The target is a DUF695 domain-containing protein from a Gemmatimonadota bacterium.

Target sequence: MHPVYRIDVARKLVTLYWQEFPTMAHLREVVEEAIADPEFHPGMNFLWDRKPGEPNTATLEYLRDAVYYLQVLADEIGPHAWAIVAHTPGDFGKARMLESMSDHGKVTIRAFQSTGDAEEWLRNPVRYEPIVVHFPARNPSSIHPGLASG

Starting binder sequence: SEEERRREEALERIVRELERIREEYRADPGSSKEEAIARGLALLKEYAASPDSILAALLAREFLRFRRRILQ

The predicted pose of the binder on its target:
């Protein structure tokens, strides 16, 4: 029996591992085992660090079912984040679809191409990145409001 | 629809079973909250292969509500 999840209480993080791309039933089973674990607490975030080279066989139906499932869970465990690390452009594209489908829900899903970026985001997850609008310098003789935003 | 009725019946049945587990836990001062939660999880696993994704999600939500009540 392989461990398929780990809970890091200090980081408030559940990390999920699968040997193969999970069926929807297997995904639910592992998540439910993790939330039944005595170390799990509402407010913990999730990291799905996909195995490099693993084929992504998710259909659109799979992605819809996953988003629905996670949003229903969020009704009970409160707002939280899922980071998904996808190591190929095709995998990343599917993870970005999942991210887009989670818009306006209590769960925030973000796609990453590196574990390091995902872990950095999980330190202070936000639903969206602020858009910073920079205005170019208009006149060298005037005081440039180089920090003008929005 | 017939599918919606079957979903509602299955959901109602599982909610009753989870409540029974909670009541048994509360009635027995020597009982373990870990064992009660494991019993609730085992009940969910009976529906693990269900093709009804809506039912599966709602059952997981009910399990979380049950877990919270056990831990209170």

Every structure and binding effect below is computed, not measured; the effects are plausible, but they remain predictions.

Trial 1 makes two swaps, I37N in the binder's second helix and L64M in its third. With both in place, the binder plausibly binds the target far worse, so the parent sequence stays as it was. Before the change, I37 rests against the target's A36, and L64 reaches I35, L73, E76 and I77. Afterwards the model offers no dependable placement for either new side chain. N37 brings a polar group to a spot where a greasy one meets alanine, which may contribute; M64 is still hydrophobic, so its share is harder to judge.

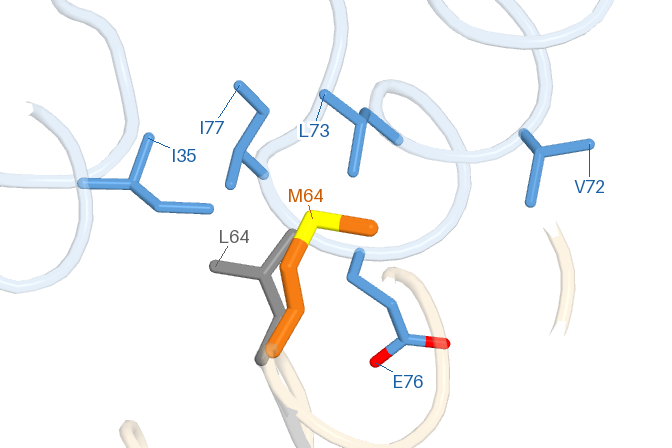
The binder swap L64M near target residues I35, V72, L73, E76 and I77, with the old side chain gray, the new one orange and the target blue, the variant laid onto the earlier pose. Each close-up shows one of several predicted models, with close polar atoms joined by dashes; some don't hold up in repeat predictions, and the text doesn't count them.

Trial 2 makes two swaps in helix 2, L41R and L44Y. Predicted engagement of the target by this variant intensifies, and both swaps are carried into the parent sequence. L44 packs against the target's E32; Y44 keeps that packing and adds a hydrogen bond to E32, plausibly because tyrosine pairs a ring with a polar hydroxyl. L41 touches E32 and E33, whereas R41 holds no steady contact. Elsewhere, L58 gains packing on V72, and R67 gains packing on A36 and a hydrogen bond to its backbone. The costs are I37's contact with A36, K45's salt bridge with E33, and a hydrogen bond from A48's backbone to R28. The two swaps arrive together, so the gain can't be assigned to either.

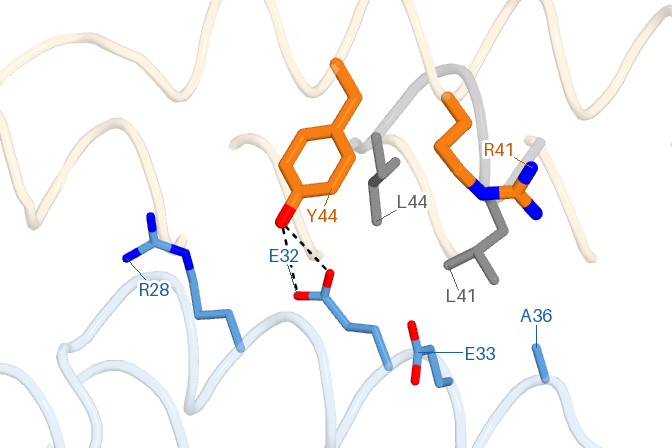
The binder swaps L44Y and L41R near target residues R28, E32, E33 and A36.

Trial 3 makes two swaps, P51A in the loop before helix 3 and F63Y within that helix. With them in place, the binder appears to outbind the running best in the model, and both join the parent sequence. Neither P51 nor F63 has a steady contact with the target beforehand, and neither A51 nor Y63 gains one. The contacts therefore don't explain the improvement, and nothing here separates the two swaps.

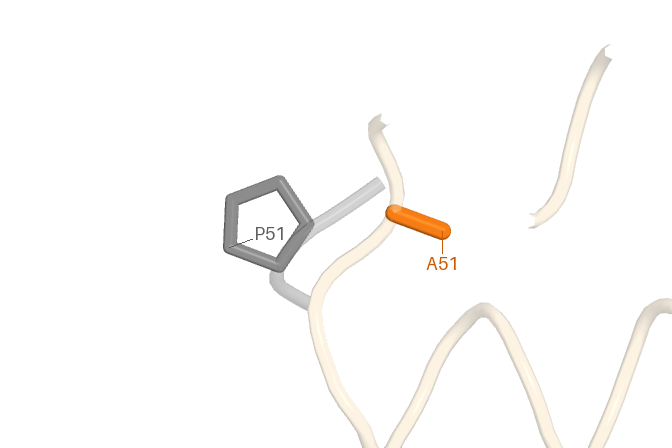
The binder swap P51A, with the old binder laid onto the new pose and no target residue close enough to be drawn.

Trial 4 makes two swaps in helix 3, A57M and R61G. The variant's predicted affinity for the target drops sharply, and the parent sequence is kept. A57 sits against Y68, Y69 and V72 of the target, while R61 packs on V72, D75 and E76 and forms a salt bridge with D75. The variant has no reliable modelled pose, so its new contacts can't be read. Glycine has no charged side chain to pair with D75, a likely part of the loss, though M57 is also much larger than the alanine it replaces.

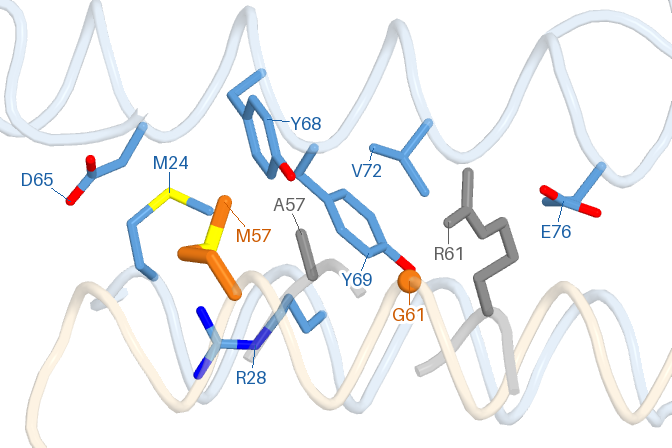
The binder swaps A57M and R61G near target residues M24, R28, D65, Y68, Y69, V72 and E76.

Trial 5 makes two swaps, Y44D in helix 2 and S53R at the start of helix 3. Computationally, the binder carrying them compares very unfavorably with the running best, and the parent sequence doesn't change. Y44 packs on and hydrogen-bonds to the target's E32; S53 does the same with D65. The model can't settle where D44 and R53 would go. D44 would bring a negative charge towards the negative E32, which may be part of the problem. R53 would bring a positive charge towards D65, so charge alone offers no objection to that swap.

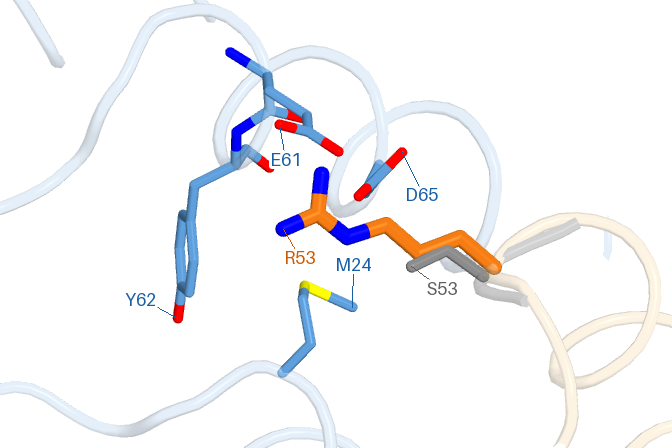
The binder swap S53R near target residues M24, E61, Y62 and D65, the variant laid onto the earlier pose.

Trial 6 makes two swaps in helix 3, S53W and A56D. With them, the binder plausibly binds the target far worse, and the parent sequence is retained. S53 packs on and hydrogen-bonds to D65, and A56 lies against R28. No convincing bound arrangement emerges for the variant. Both replacements are larger than the originals, and crowding is a reasonable suspicion. A56D would even offer R28 an opposite charge, yet the pair still fares badly.

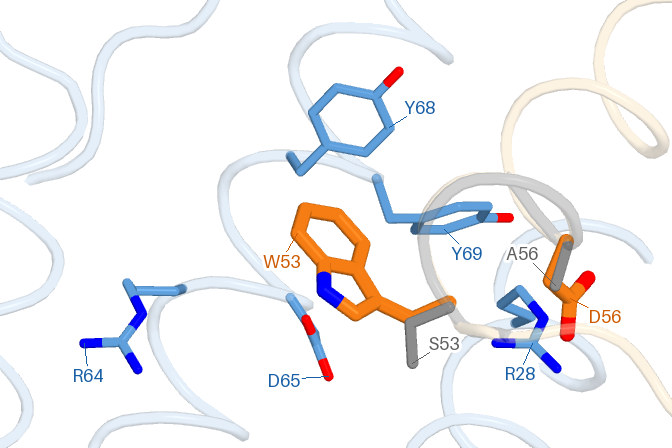
The binder swaps S53W and A56D near target residues R28, R64, D65, Y68 and Y69, the variant laid onto the earlier pose.

Trial 7 makes two swaps in helix 3, I54T and L58Y. Predicted engagement of the target wanes severely, leaving the parent sequence in place. I54 packs on the target's Y68, and L58 on V72, both through greasy side chains. The docked position of the variant is too uncertain to show what replaces them. Threonine and tyrosine each bring a polar hydroxyl, which may suit these hydrophobic contacts less well. The trial doesn't show which swap matters more.

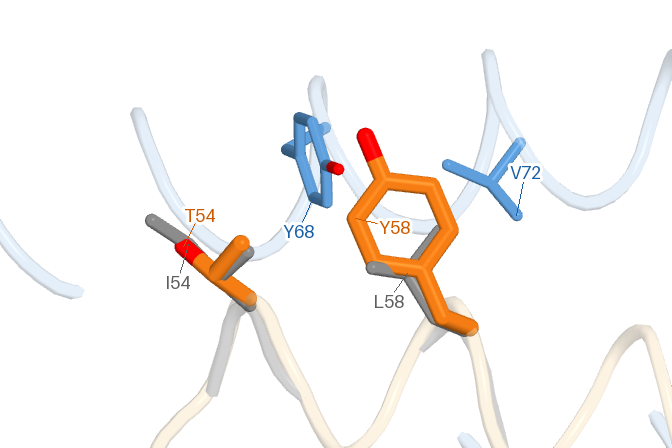
The binder swaps L58Y and I54T near target residues Y68 and V72, the variant laid onto the earlier pose.

Trial 8 makes two swaps in helix 3, A56L and L64I. With them in place, the binder appears to underperform the running best by a wide margin in the model, and the parent sequence stands. A56 packs on R28, and L64 now packs on E76 alone. The variant's pose is unresolved. Leucine's extra bulk at position 56 is one possible cause. Isoleucine has the same size and greasiness as leucine, so neither property accounts for any harm from L64I.

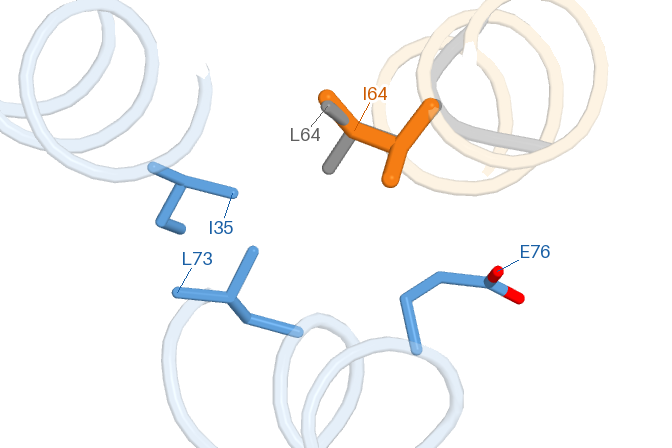
The binder swap L64I near target residues I35, L73 and E76, the variant laid onto the earlier pose.

Trial 9 makes two swaps in helix 2, R41F and Y44W. The variant's predicted affinity for the target falls steeply, and neither swap is kept. R41 has no steady contact to lose, but Y44 both packs on and hydrogen-bonds to E32. The model doesn't commit to a binding position for F41 or W44. Tryptophan keeps an aromatic ring but lacks tyrosine's hydroxyl, so a ring by itself may not be enough at position 44. R41F also removes a positive charge, and its effect isn't isolated.

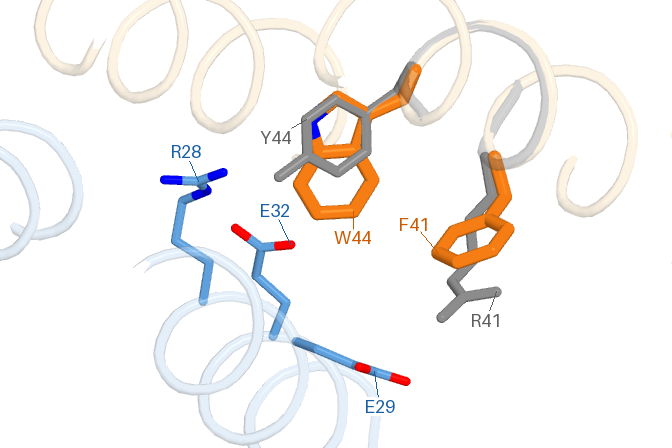
The binder swaps Y44W and R41F near target residues R28, E29 and E32, the variant laid onto the earlier pose.

Trial 10 makes two swaps, K45E in helix 2 and A56P in helix 3. Computationally, this binder compares very unfavorably with the running best, and the parent sequence is unchanged. K45 only grazes the target's E29, while A56 packs on R28. How the variant would dock is unclear. E45 would place a negative charge near another negative charge, a plausible handicap, but the share due to P56 remains unknown.

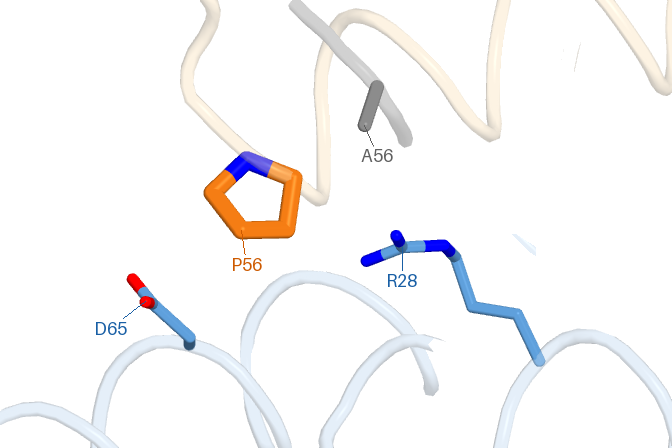
The binder swap A56P near target residues R28 and D65.

Trial 11 makes two swaps, R41H in helix 2 and A57E in helix 3. With these in place, the binder plausibly binds the target far worse, and the parent sequence holds. R41 has no steady target contact, whereas A57 nestles against Y68, Y69 and V72. The variant's contacts can't be trusted enough to describe. Glutamate would put a larger, charged side chain beside those largely hydrophobic residues, which probably suits them poorly.

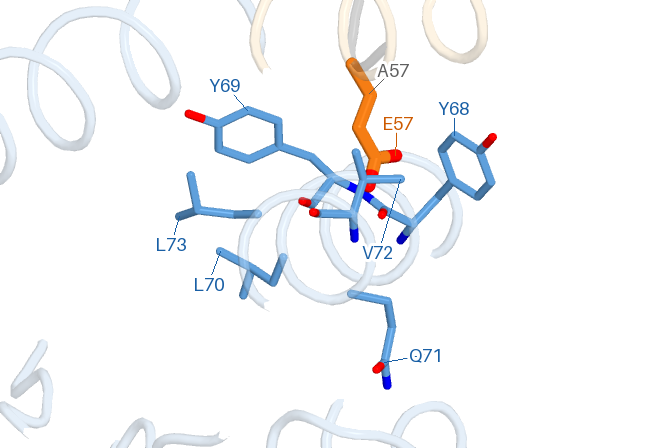
The binder swap A57E near target residues Y68, Y69, L70, Q71, V72 and L73, the variant laid onto the earlier pose.

Trial 12 makes two swaps, Y44H in helix 2 and A60I in helix 3. Predicted engagement of the target wanes greatly, so the parent sequence remains. Here the new contacts are visible. Y44's packing and hydrogen bond with E32 shrink to a faint touch from H44, while I60 packs on E32 where A60 had brushed E32 and Y69. The binder shifts on the target; R41 gains a salt bridge with E33, and R61 loses its packing on V72. Histidine lacks tyrosine's hydroxyl, which may explain the weaker hold on E32. The new salt bridge evidently doesn't compensate in the model.

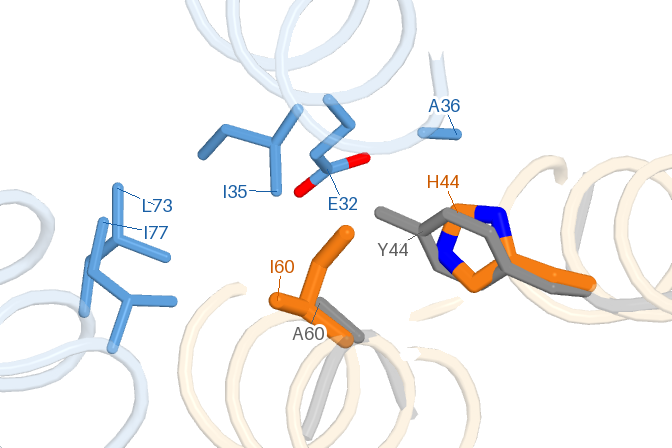
The binder swaps A60I and Y44H near target residues E32, I35, A36, L73 and I77, with the old binder laid onto the new pose.

Trial 13 makes two neighboring swaps in helix 2, Y44L and K45Y. With them in place, the binder appears to fall far short of the running best in the model, and the parent sequence carries on. Y44 packs on and hydrogen-bonds to E32, and K45 lightly touches E29. No firm placement is found for L44 or Y45. Leucine's side chain can't form a hydrogen bond with E32, a likely weakness, though K45Y also removes a positive charge near E29.

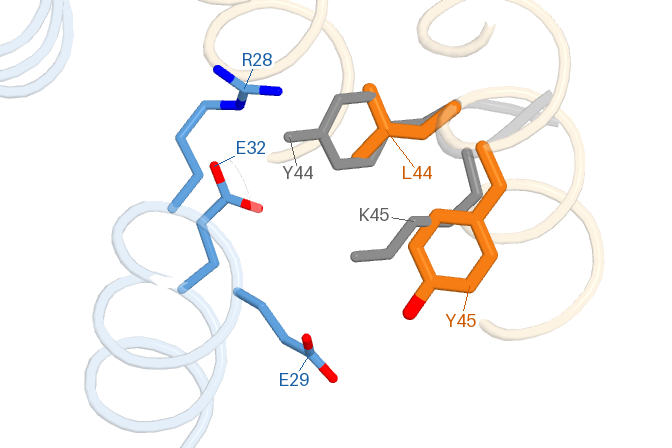
The binder swaps Y44L and K45Y near target residues R28, E29 and E32, the variant laid onto the earlier pose.

Trial 14 makes two swaps, K45N in helix 2 and R61N in helix 3. The variant's predicted affinity for the target decreases markedly, and the parent sequence is kept. K45 has a marginal contact with E29; R61 packs on V72, D75 and E76 and has a salt bridge with D75. The model leaves the variant's interface undefined. Both swaps replace a positive side chain with a neutral one beside acidic target residues, and that lost attraction may well matter.

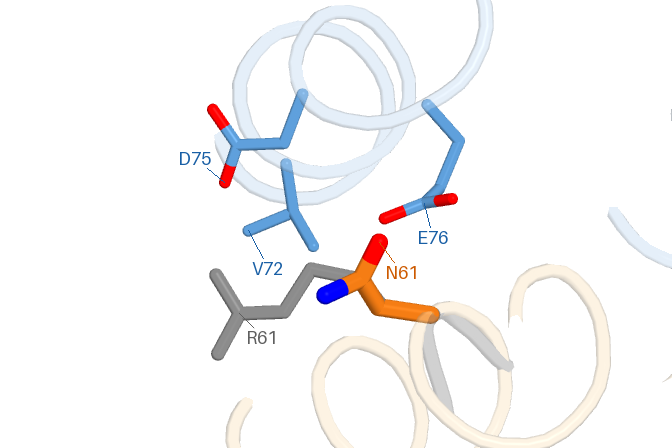
The binder swap R61N near target residues V72, D75 and E76, the variant laid onto the earlier pose.

Trial 15 makes two swaps in helix 3, A57F and R61Q. Computationally, the binder carrying them compares very poorly with the running best, and the parent sequence stays put. A57 packs on Y68, Y69 and V72, and R61 pairs with D75 while also touching V72 and E76. The variant's bound pose is not dependable. Glutamine is polar but uncharged, so it can't replace the salt bridge with D75; phenylalanine's added bulk is a second suspect.

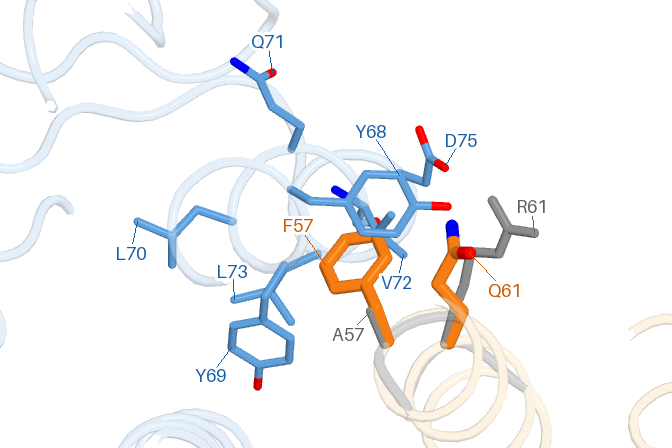
The binder swaps A57F and R61Q near target residues Y68, Y69, L70, Q71, V72, L73 and D75, the variant laid onto the earlier pose.

Trial 16 makes two swaps in helix 3, A57M and R67L. With both in place, the binder plausibly binds the target far worse, and the parent sequence is retained. M57 packs on D65, Y68 and Y69 but gives up A57's contact with V72, while L67 only skims E32 and A36, where R67 had packed on A36. The whole pose shifts. Y63 gains packing on E32, L64 on Y69 and R68 on E76, but S53 loses its packing and hydrogen bond with D65, and I54 leaves Y68. Methionine's greater size may help drive the shift, though R67L could contribute too.

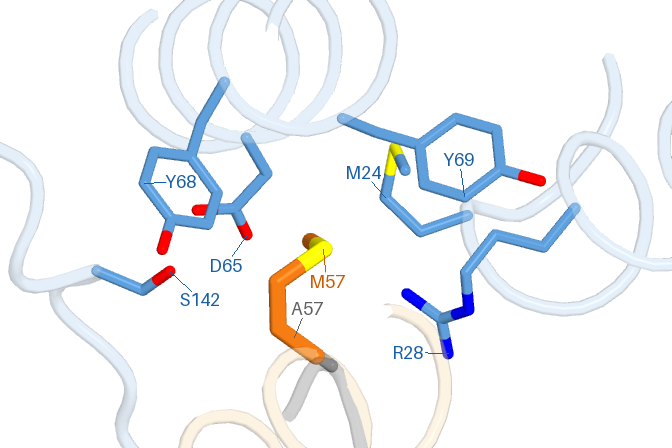
The binder swap A57M near target residues M24, R28, D65, Y68, Y69 and S142, with the old binder laid onto the new pose.

Trial 17 makes two swaps, I14L in helix 1 and Y44L in helix 2. Predicted engagement of the target drops heavily, and the parent sequence is unchanged. Position 14 has no steady target contact before or after. At position 44, tyrosine's packing and hydrogen bond with E32 give way to a slight touch from leucine, whose side chain is nonpolar. That makes Y44L the likelier source of the loss, without proving it. K45 gains a salt bridge with E29, but the prediction is still much poorer.

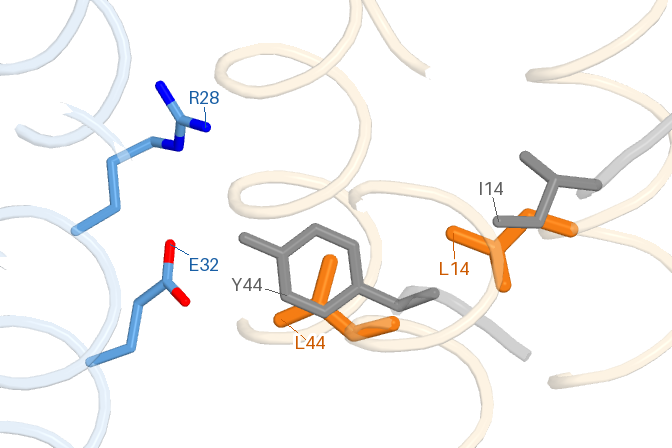
The binder swaps Y44L and I14L near target residues R28 and E32.

Trial 18 makes two swaps in helix 3, A56N and R61K. With them in place, the binder appears to underperform the running best badly in the model, and the parent sequence is not altered. A56 packs on R28, and R61 combines packing on V72, D75 and E76 with a salt bridge to D75. The variant yields no settled pose. Lysine keeps the positive charge, so loss of charge can't explain this result; the larger, polar N56 may be at fault, or lysine may not fully replace arginine.

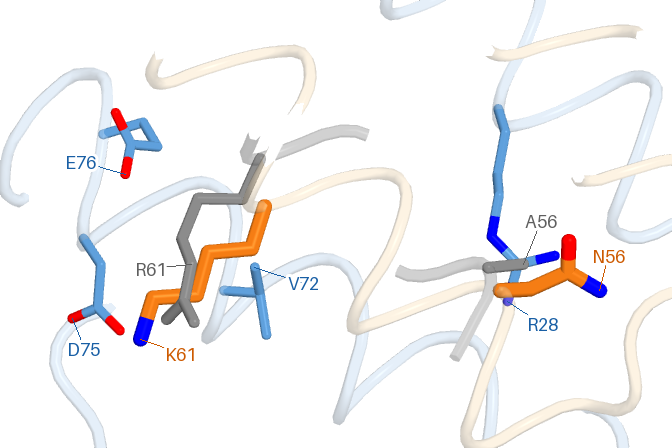
The binder swaps R61K and A56N near target residues R28, V72, D75 and E76.

The best design overall is the parent sequence reached in trial 3, carrying L41R, L44Y, P51A and F63Y. It is predicted to bind far better than the starting sequence, with a confidently modelled interface.

Final binder sequence: SEEERRREEALERIVRELERIREEYRADPGSSKEEAIARGRALYKEYAASADSILAALLAREYLRFRRRILQ

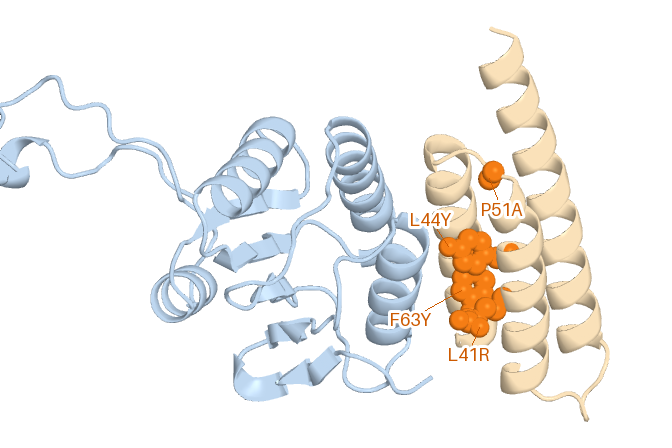
The whole final complex, with the target pale blue, the binder pale orange and the side chains that differ from the start shown as orange spheres.

For this target, the predictions favor a binder whose third helix carries most of the interface, supported by a tyrosine from the second. At position 44, they favor tyrosine, which packs on and hydrogen-bonds to E32; aspartate, tryptophan, histidine and leucine all appear in much poorer variants, always beside another swap. At 53, a small polar serine suits D65, and the larger arginine and tryptophan are best avoided. At 56 and 57, alanine is favored against R28 and against the Y68, Y69 and V72 patch. Every replacement tried at either position is larger and accompanies a severe loss, although a partner swap is always present.

Positions 54 and 58 appear to want greasy side chains, isoleucine towards Y68 and leucine towards V72, though their replacements were tested only together. Leucine is the safer choice at 64, with the reason left open. Near the acidic D75 and E76, the model favors positive side chains: R61 pairs with D75, while R65 and R68 pair with E76. Glycine, asparagine and glutamine at 61 all accompany large losses, and so does lysine, so arginine is the cautious choice. R67, packed on A36, also seems worth keeping. At 45, a positive lysine near E29 looks preferable to glutamate, asparagine or tyrosine, but its contact is slight and the evidence is shared with other swaps. Finally, P51A and F63Y are a reminder that a predicted gain can come from positions that never touch the target.